Side-chain swaps in a minibinder against a bacterial molybdenum cofactor carrier

Target sequence: MMKIISGGQTGVDRGALDAALESGISVGGWCPQGREAEDGPIAEKYPLQELPDSGYKERTLKNVQDSDATVIIYFESISGGTEKTLLYCLNEKKPYLLIDGSGITQEIASKRIRHFIDKNQISLLNVAGPRASTEIRGYEYTKQAITLAMMELMKYS

Starting binder, 82 residues: MSDEELAEFKRKLLRLMRELNDAPPDGDPAERVKLIQELLKVLREFRAKNPEFTEEIVDFFDGLQNKYATGGDIDDPEDDDR

Modelled complex:
């Protein structure tokens, strides 16, 4: 029932996908044509669809549009692709949840994500945040927060 | 911190969220970026100075995000309720 999507980039994107895969949660999302990410082509185990003739910017917008809501994980400040994700959420009038991973524990983040999902009746959740080259903390923080949130949701399903 | 100080901070968050969400979609992105940066800065500074209120402020902010994202009422009377 629950599905996690992302753009497949390193860092937060990949942490969310790995958390969902390891939790038995449906996984998807749009990635750039060529399955581009900063660590090379996105591995085939991630069931992402290539957005034709498109790069990071276009697939970011598409993932916001195709989701019920977006969780944005950041660390102290937002820039680059993470900033664009927030601007898209605002323009598309899509629900979003901002989590500062530098100030909020993964346990608190998971409770906020679970509440966000419940309050907004979310079935298809987009997860976004910085890539690993700009924020080394993003992968593990996101993986743990999403794993905890999915474990709690599955207890009640 | 006093109840008045907390209420004033919540009003500041509400003003910033309103400005951010009321900005036209095709307007200058740089202006929205400045509002985003100020919003995140004030949240970070508040949490650093008042860690015991972290959950309360986070819950309040999450509520604001939900109201504005769904096009729900931007409820000015709610500013006074607490």
């Amino acid at each position: 029932m629950m599905k996690i999507i992302s753009g497949g980039q390193t860092g937060v994107d990949r942490g969310a996908l790995d958390a969902a895969l390891e939790s038995g949660i449906s996984v998807g999302g749009w990635c750039p044509q060529g399955r581009e990410a900063e660590d090379g082509p996105i591995a085939e185990k991630y069931p992402l669809q290539e957005l034709p003739d498109s790069g990071y910017k276009e697939r970011t917008l598409k993932n916001v549009q195709d989701s019920d809501a977006t969780v944005i994980i950041y660390f102290e400040s937002i820039s680059g692709g993470t900033e664009k994700t927030l601007l898209y959420c605002l323009n598309e009038k899509k629900p979003y949840l901002l989590i500062d991973g530098s100030g909020i524990t993964q346990e608190i983040a998971s409770k906020r994500i679970r509440h966000f999902i419940d309050k907004n009746q979310i079935s298809l959740l987009n997860v976004a945040g910085p890539r690993a080259s700009t924020e080394i903390r993003g992968y593990e923080y996101t993986k743990q927060a999403i794993t905890l949130a999915m474990m709690e949701l599955m207890k009640y399903s | 911190m006093s109840d008045e100080e907390l209420a004033e901070f919540k009003r500041k968050l509400l003003r910033l969220m309103r400005e951010l969400n009321d900005a036209p979609p095709d307007g200058d992105p740089a202006e929205r970026v400045k509002l985003i940066q100020e919003l995140l800065k004030v949240l970070r500074e508040f949490r650093a100075k008042n860690p015991e209120f972290t959950e309360e402020i986070v819950d309040f902010f999450d509520g604001l995000q939900n109201k504005y994202a769904t096009g729900g009422d931007i409820d000015d009377p709610e500013d006074d309720d607490r």

The site spans target helices, strands and loops. The binder's second helix lies along target Tyr74, Ile78, Leu86, Leu87 and Leu90, with polar links to Glu76, Glu83, Asn91 and Asp100. Its third helix covers target Pro95 to Leu98 and reaches Arg112, Phe116 and Asn120. All structures, and all gains, losses and ties in binding, are computed rather than measured. Each mutant is compared with the parent sequence, the best design up to that point. Swaps are always in the binder.

The Pro25→Leu/Leu40→Lys/Asn66→Asp mutant is predicted to bind far less tightly than the parent sequence. No reliable complex emerges. In the parent, Pro25 touches target Asn91, Leu40 sits against target Tyr74 and Ile78, and Asn66 hydrogen-bonds to target Asn120. Burying a charge at position 40 is a plausible cause, though it is not tested alone.

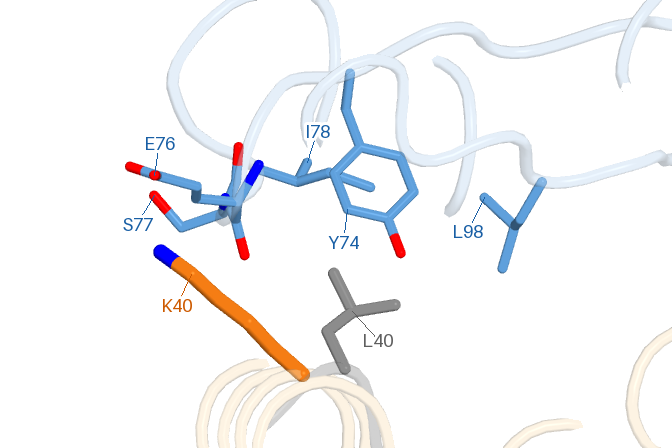
Leu40→Lys overlaid on the parent pose near target Tyr74, Ile78 and Leu98, with the old side chain gray, the new one orange and target residues blue. The close-ups each come from a single predicted structure, whose polar contacts are dashed; a bond that most other predictions lack is treated as absent in the text.

Under Gln37→Lys/Arg44→Lys/Gln65→Ala, predicted affinity goes down sharply. Lys37 forms a salt bridge with target Glu83, but hydrogen bonds to the target backbone disappear: Gln37 to Ile78, Arg44 to Glu76 and Gln65 to Leu98. The binder also moves. The new charge pair apparently cannot offset these losses.

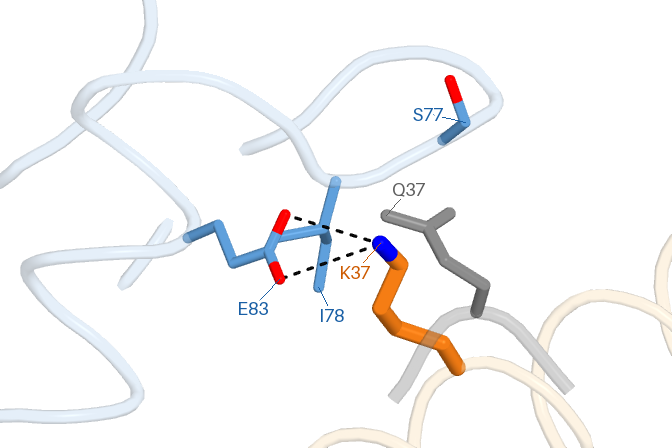
Gln37→Lys with target Ser77, Ile78 and Glu83.

There is reason to expect that Gln65→Thr makes binding weaker. Threonine still touches target Tyr96 but loses both the contact with target Leu98 and the hydrogen bond to its backbone. It is probably too short to reach the strand as glutamine does.

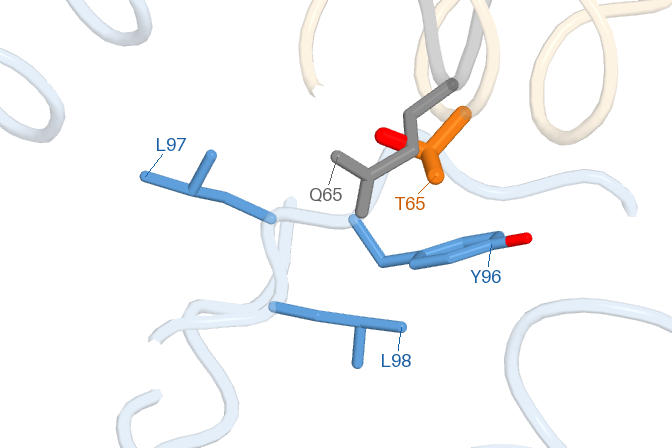
Gln65→Thr with target Tyr96, Leu97 and Leu98.

Against the parent sequence, Ala69→His loses on predicted affinity. Alanine rests on target Pro95, whereas histidine meets target Tyr96, which binder Gln65 no longer touches. Binder Arg32 also loses its hydrogen bond to target Asn91. In this setting, the ring may disturb more than it adds.

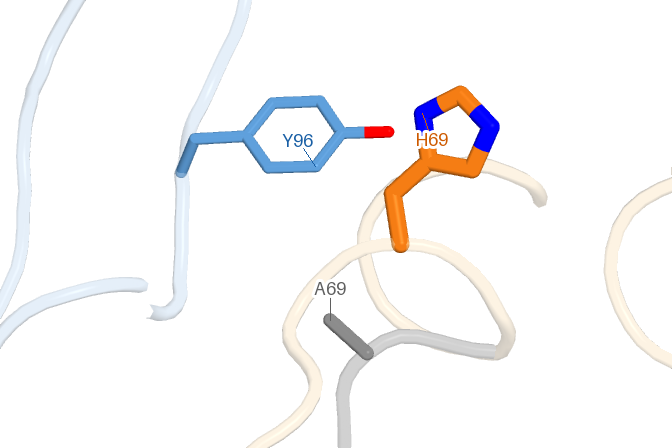
Ala69→His beside target Tyr96, with the old binder overlaid on the new pose.

Modelled binding stays about level with Val33→Ile/Asp62→Met/Gly63→Asn. Ile33 extends from target Glu83 to Leu87 and Leu90. Met62 gives up the salt bridge to target Arg112, while Asn63 gains a hydrogen bond to that arginine. Gains and losses may cancel, and the parent is retained.

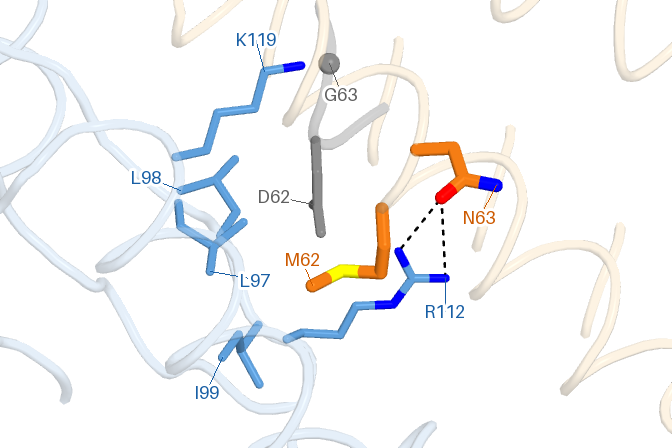
Asp62→Met/Gly63→Asn with target Leu97, Leu98 and Arg112.

The Arg47→His/Gly63→Pro mutant is expected to bind less tightly than the parent. His47 loses the salt bridge to target Asp100 and only grazes target Gly103. Pro63 adds little contact and could distort the third helix, so either swap may contribute.

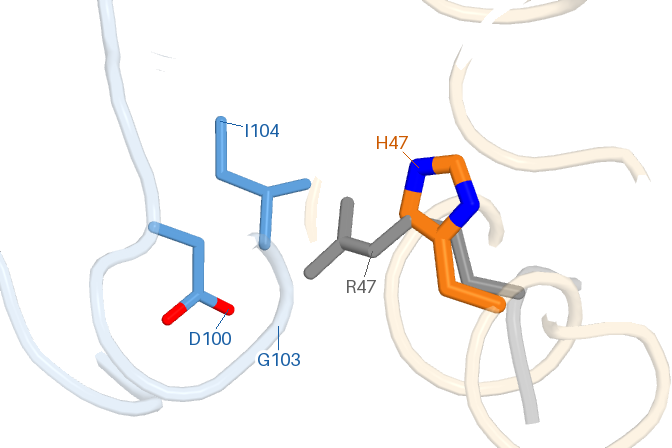
Arg47→His with target Asp100, Gly103 and Ile104.

Under Arg32→Lys/Thr54→Glu/Asn66→His, computed affinity goes down. Lys32 keeps target Leu87 and the hydrogen bond to Asn91 but leaves Leu90. Position 54 remains peripheral. His66 trades target Phe116 and the hydrogen bond to Asn120 for contact with Lys119, a possible source of the loss.

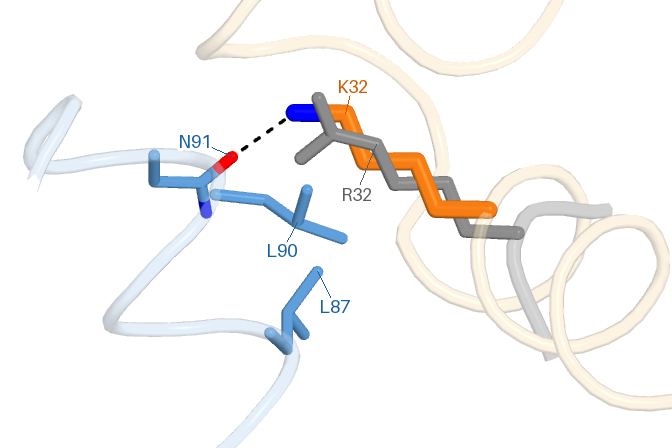
Arg32→Lys with target Leu87, Leu90 and Asn91.

Arg32→Lys alone is expected to make binding stronger, and this mutant becomes the parent sequence. Its own contacts do not explain the gain: arginine engages target Leu87, Leu90 and Asn91, whereas lysine merely brushes Leu90. In the new model, binder Leu40 also reaches target Leu98, Gln65 bonds to the backbone of target Tyr96, and Asn66 sits loosely. The previous mutant's loss therefore probably involves its other swaps.

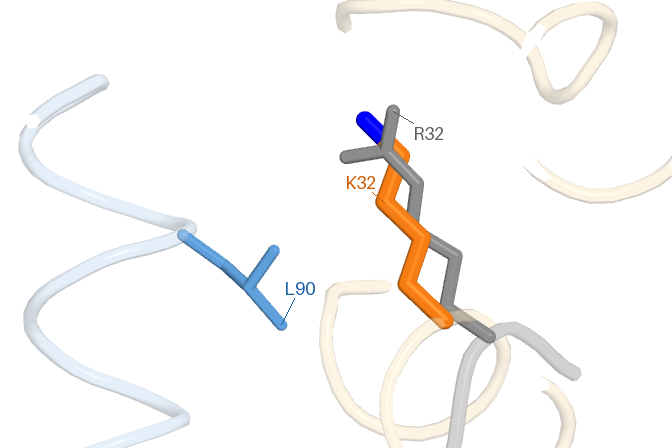
Arg32→Lys beside target Leu90, with the old binder overlaid on the new pose.

Against this parent, Leu40→Arg/Asp62→Glu/Asn66→Met loses heavily on predicted affinity. The model cannot place the binder reliably. Position 40 again receives a charge where leucine fits among target Tyr74, Ile78 and Leu98. This suggests a need for a nonpolar side chain, although the swaps at 62 and 66 may share the blame.

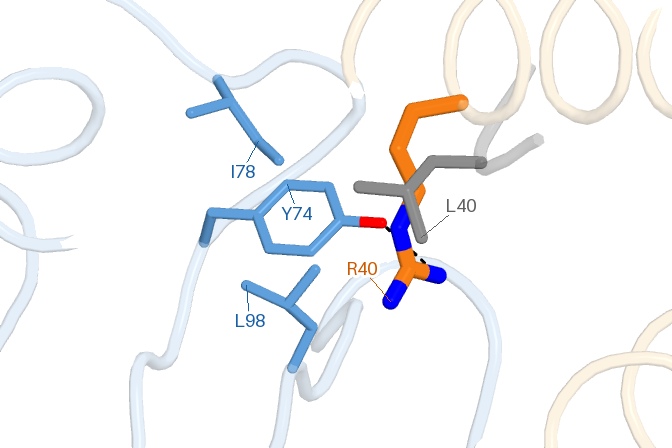
Leu40→Arg with target Tyr74, Ile78 and Leu98.

Predicted binding drops steeply with Asn66→Gln. The longer amide settles against target Phe116, which asparagine only skims. Elsewhere, binder Gln65 loses its bond to the target Tyr96 backbone and binder Arg47 leaves target Ile104. These changes may contribute, but hardly explain so large a drop.

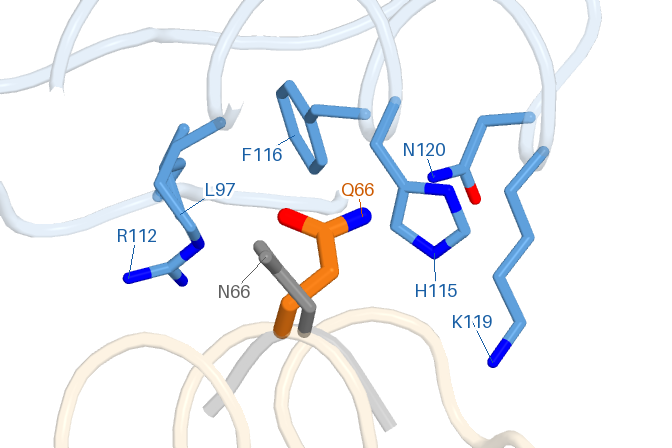
Asn66→Gln near target Phe116, Lys119 and Asn120, with the old binder overlaid on the new pose.

The Arg44→Tyr mutant is predicted to bind far less tightly than the parent. Tyrosine still touches target Glu76 but no longer hydrogen-bonds to its backbone, and binder Glu55 loses its salt bridge to target Lys111. Lysine also failed to make the Glu76 bond, so arginine's long reach and guanidinium group probably suit this loop.

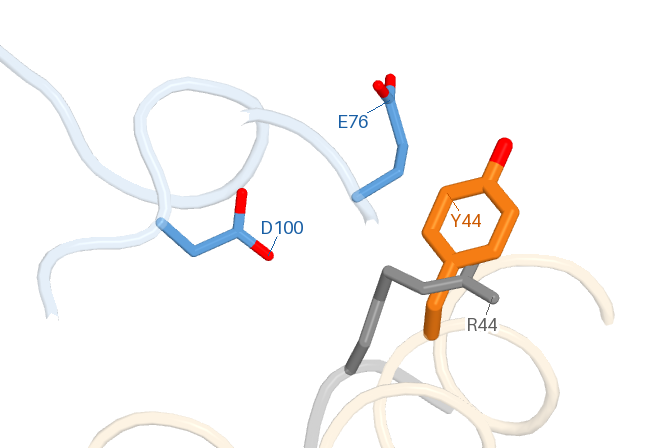
Arg44→Tyr with target Glu76 and Asp100.

Under Pro29→Asp/Arg47→Ile, computed affinity holds about steady, and the parent is kept. Asp29 retains target Leu87 but not Asn91, and Ile47 loses target Asp100 and Ile104. Meanwhile, binder Lys32 bonds to target Asn91 and binder Phe61 meets target Leu98. Such gains may compensate, and the Asp100 salt bridge appears dispensable here.

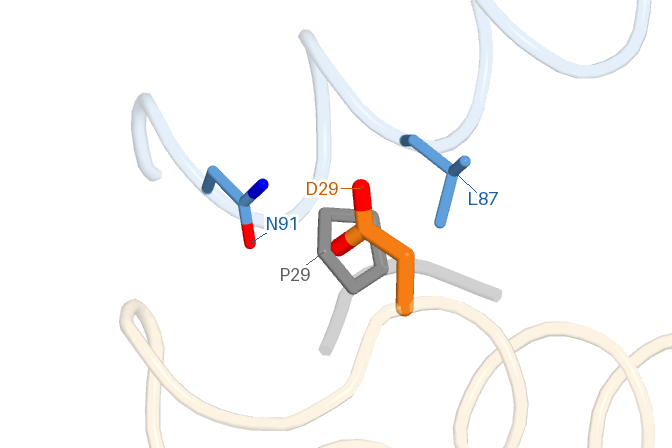
Pro29→Asp near target Leu87 and Asn91, with the old binder overlaid on the new pose.

There is reason to expect weaker binding from Gln65→Asn/Asn66→Val. Asn65 bonds to the backbone of target Leu98 instead of Tyr96, and Val66 lies against target Arg112. The binder repositions, separating its Leu40 from target Leu98 and its Glu55 from target Lys111. The shorter side chain at 65 may require this less favorable seating.

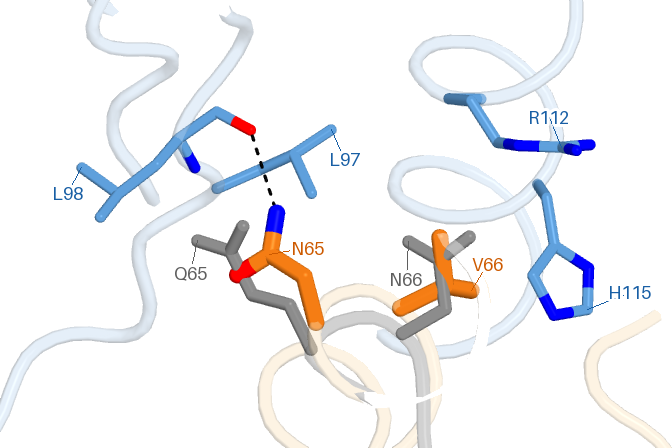
Gln65→Asn/Asn66→Val near target Leu97, Leu98 and Arg112, with the old binder overlaid on the new pose.

Against the parent sequence, Asn66→Gln/Ala69→His wins on predicted affinity, and both swaps are carried forward. Gln66 lies along target Lys119 and hydrogen-bonds to Asn120. Where alanine had no stable contact, His69 covers target Pro95 and Tyr96 and bonds to the Tyr96 backbone, as binder Gln65 formerly did. Each swap alone was unfavorable, so they may cooperate, although histidine was tested before Lys32 was present.

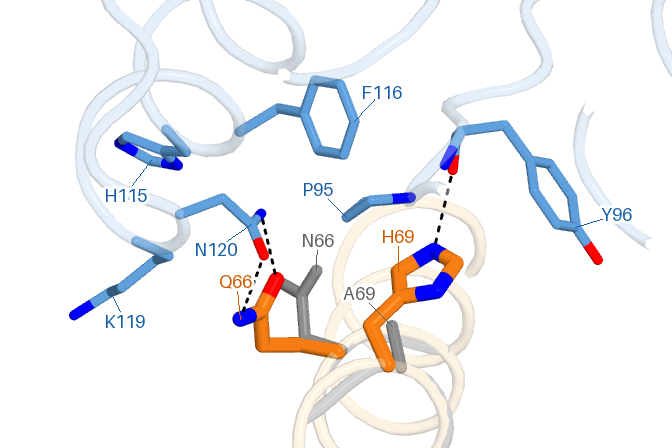
Asn66→Gln/Ala69→His with target Pro95, Tyr96, Lys119 and Asn120.

Modelled binding falls markedly with Leu20→Phe/Ile36→Val/Val58→Arg. Phe20 reaches target Leu90, but the smaller Val36 keeps Leu86 while losing Leu90 and Tyr96. Arg58 touches target Ile104 and puts a positive charge beside target Arg112, and the binder shifts. Lost nonpolar contact and charge repulsion are both plausible causes.

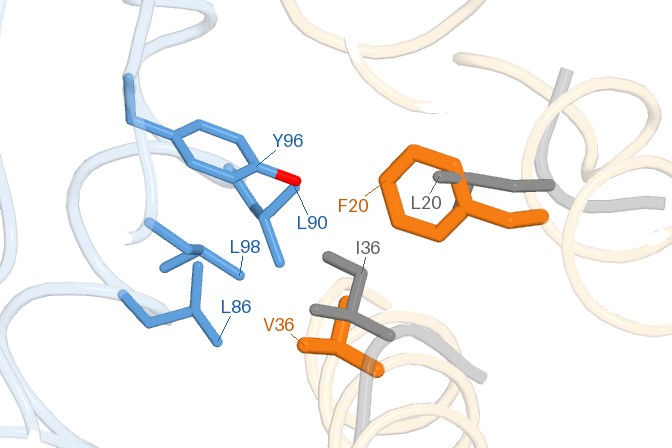
Leu20→Phe/Ile36→Val with target Leu86, Leu90 and Tyr96.

The Pro29→Ala/Arg47→Lys/Gln66→Val mutant is expected to bind far less tightly than the parent. Ala29 loses target Asn91, and Lys47 keeps the salt bridge to target Asp100 but leaves Ile104. Val66 touches target His115, Phe116 and Lys119 but cannot hydrogen-bond to Asn120. Because positions 29 and 47 tolerated an earlier paired change, suspicion falls on position 66.

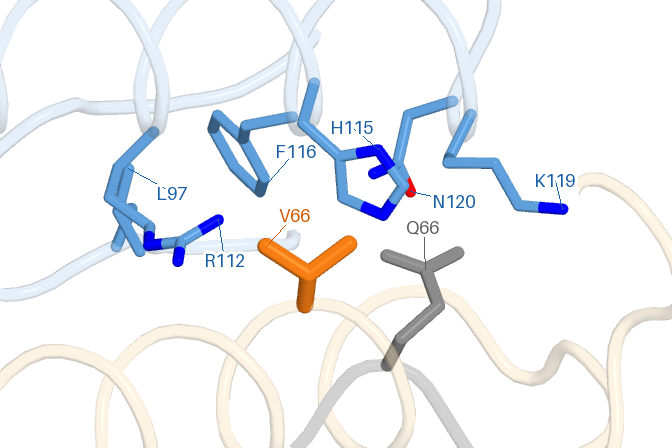
Gln66→Val with target His115, Phe116, Lys119 and Asn120.

Under Pro29→Ile/Val58→Leu/Thr70→Glu, predicted affinity goes up, and all three swaps are kept. Ile29 retains target Leu87 and exchanges Asn91 for Leu90. Leu58 adds target Ile104 to its contact with Arg112, and binder Arg47 gains a bond to the target Gly103 backbone. Position 70 makes no lasting contact before or after. Better nonpolar coverage is the likely benefit, though no swap is isolated.

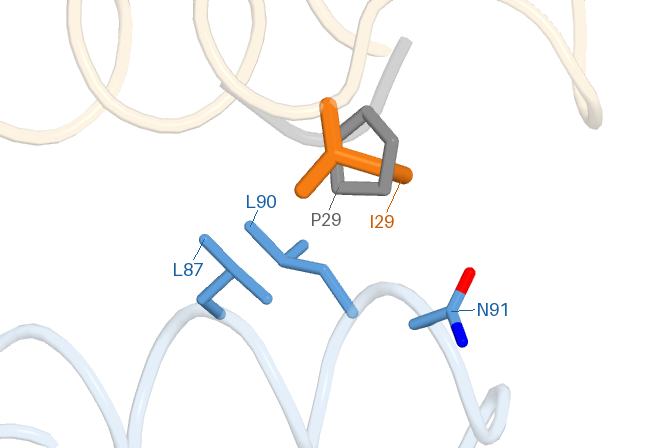
Pro29→Ile with target Leu87, Leu90 and Asn91.

This mutant is the best design overall, with a confidently modelled interface and far better predicted binding than the start. It carries Pro29→Ile/Arg32→Lys/Val58→Leu/Asn66→Gln/Ala69→His/Thr70→Glu.

Final sequence: MSDEELAEFKRKLLRLMRELNDAPPDGDIAEKVKLIQELLKVLREFRAKNPEFTEEILDFFDGLQQKYHEGGDIDDPEDDDR

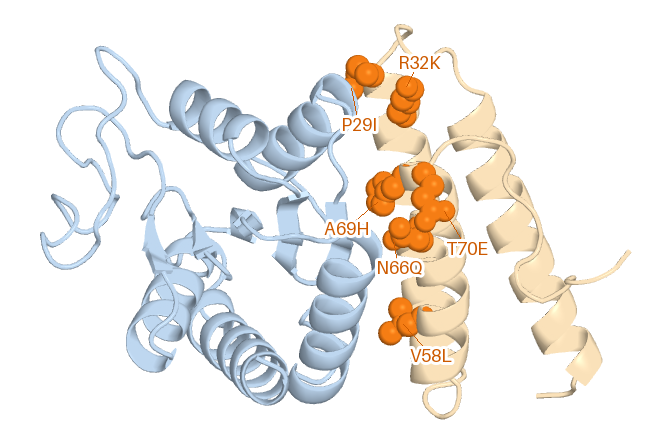
The final complex, with the target pale blue, the binder pale orange and side chains that differ from the start as orange spheres.

The predictions favor aliphatic side chains over the target's nonpolar surface: binder Ile29, Val33 and Ile36 across target Leu86, Leu87 and Leu90, binder Leu40 among target Tyr74, Ile78 and Leu98, and binder Leu58 at target Ile104. Around these, they favor long polar side chains, with binder Gln37 at target Glu83 and Arg44 at the target Glu76 backbone. Binder Gln66 and His69 are favored as a pair, engaging target Asn120 and Tyr96, and lysine is preferred to arginine at binder position 32. Salt bridges join binder Arg47, Glu55 and Asp62 to target Asp100, Lys111 and Arg112, although those from 47 and 62 can be lost in mutants that tie.

The clearest changes to avoid are tyrosine at binder position 44, threonine at 65, and either Gln66 or His69 without its partner. On weaker evidence from combined swaps, the predictions also disfavor positive charge at 40 or 58, smaller side chains at 36 or 65, and valine at 66.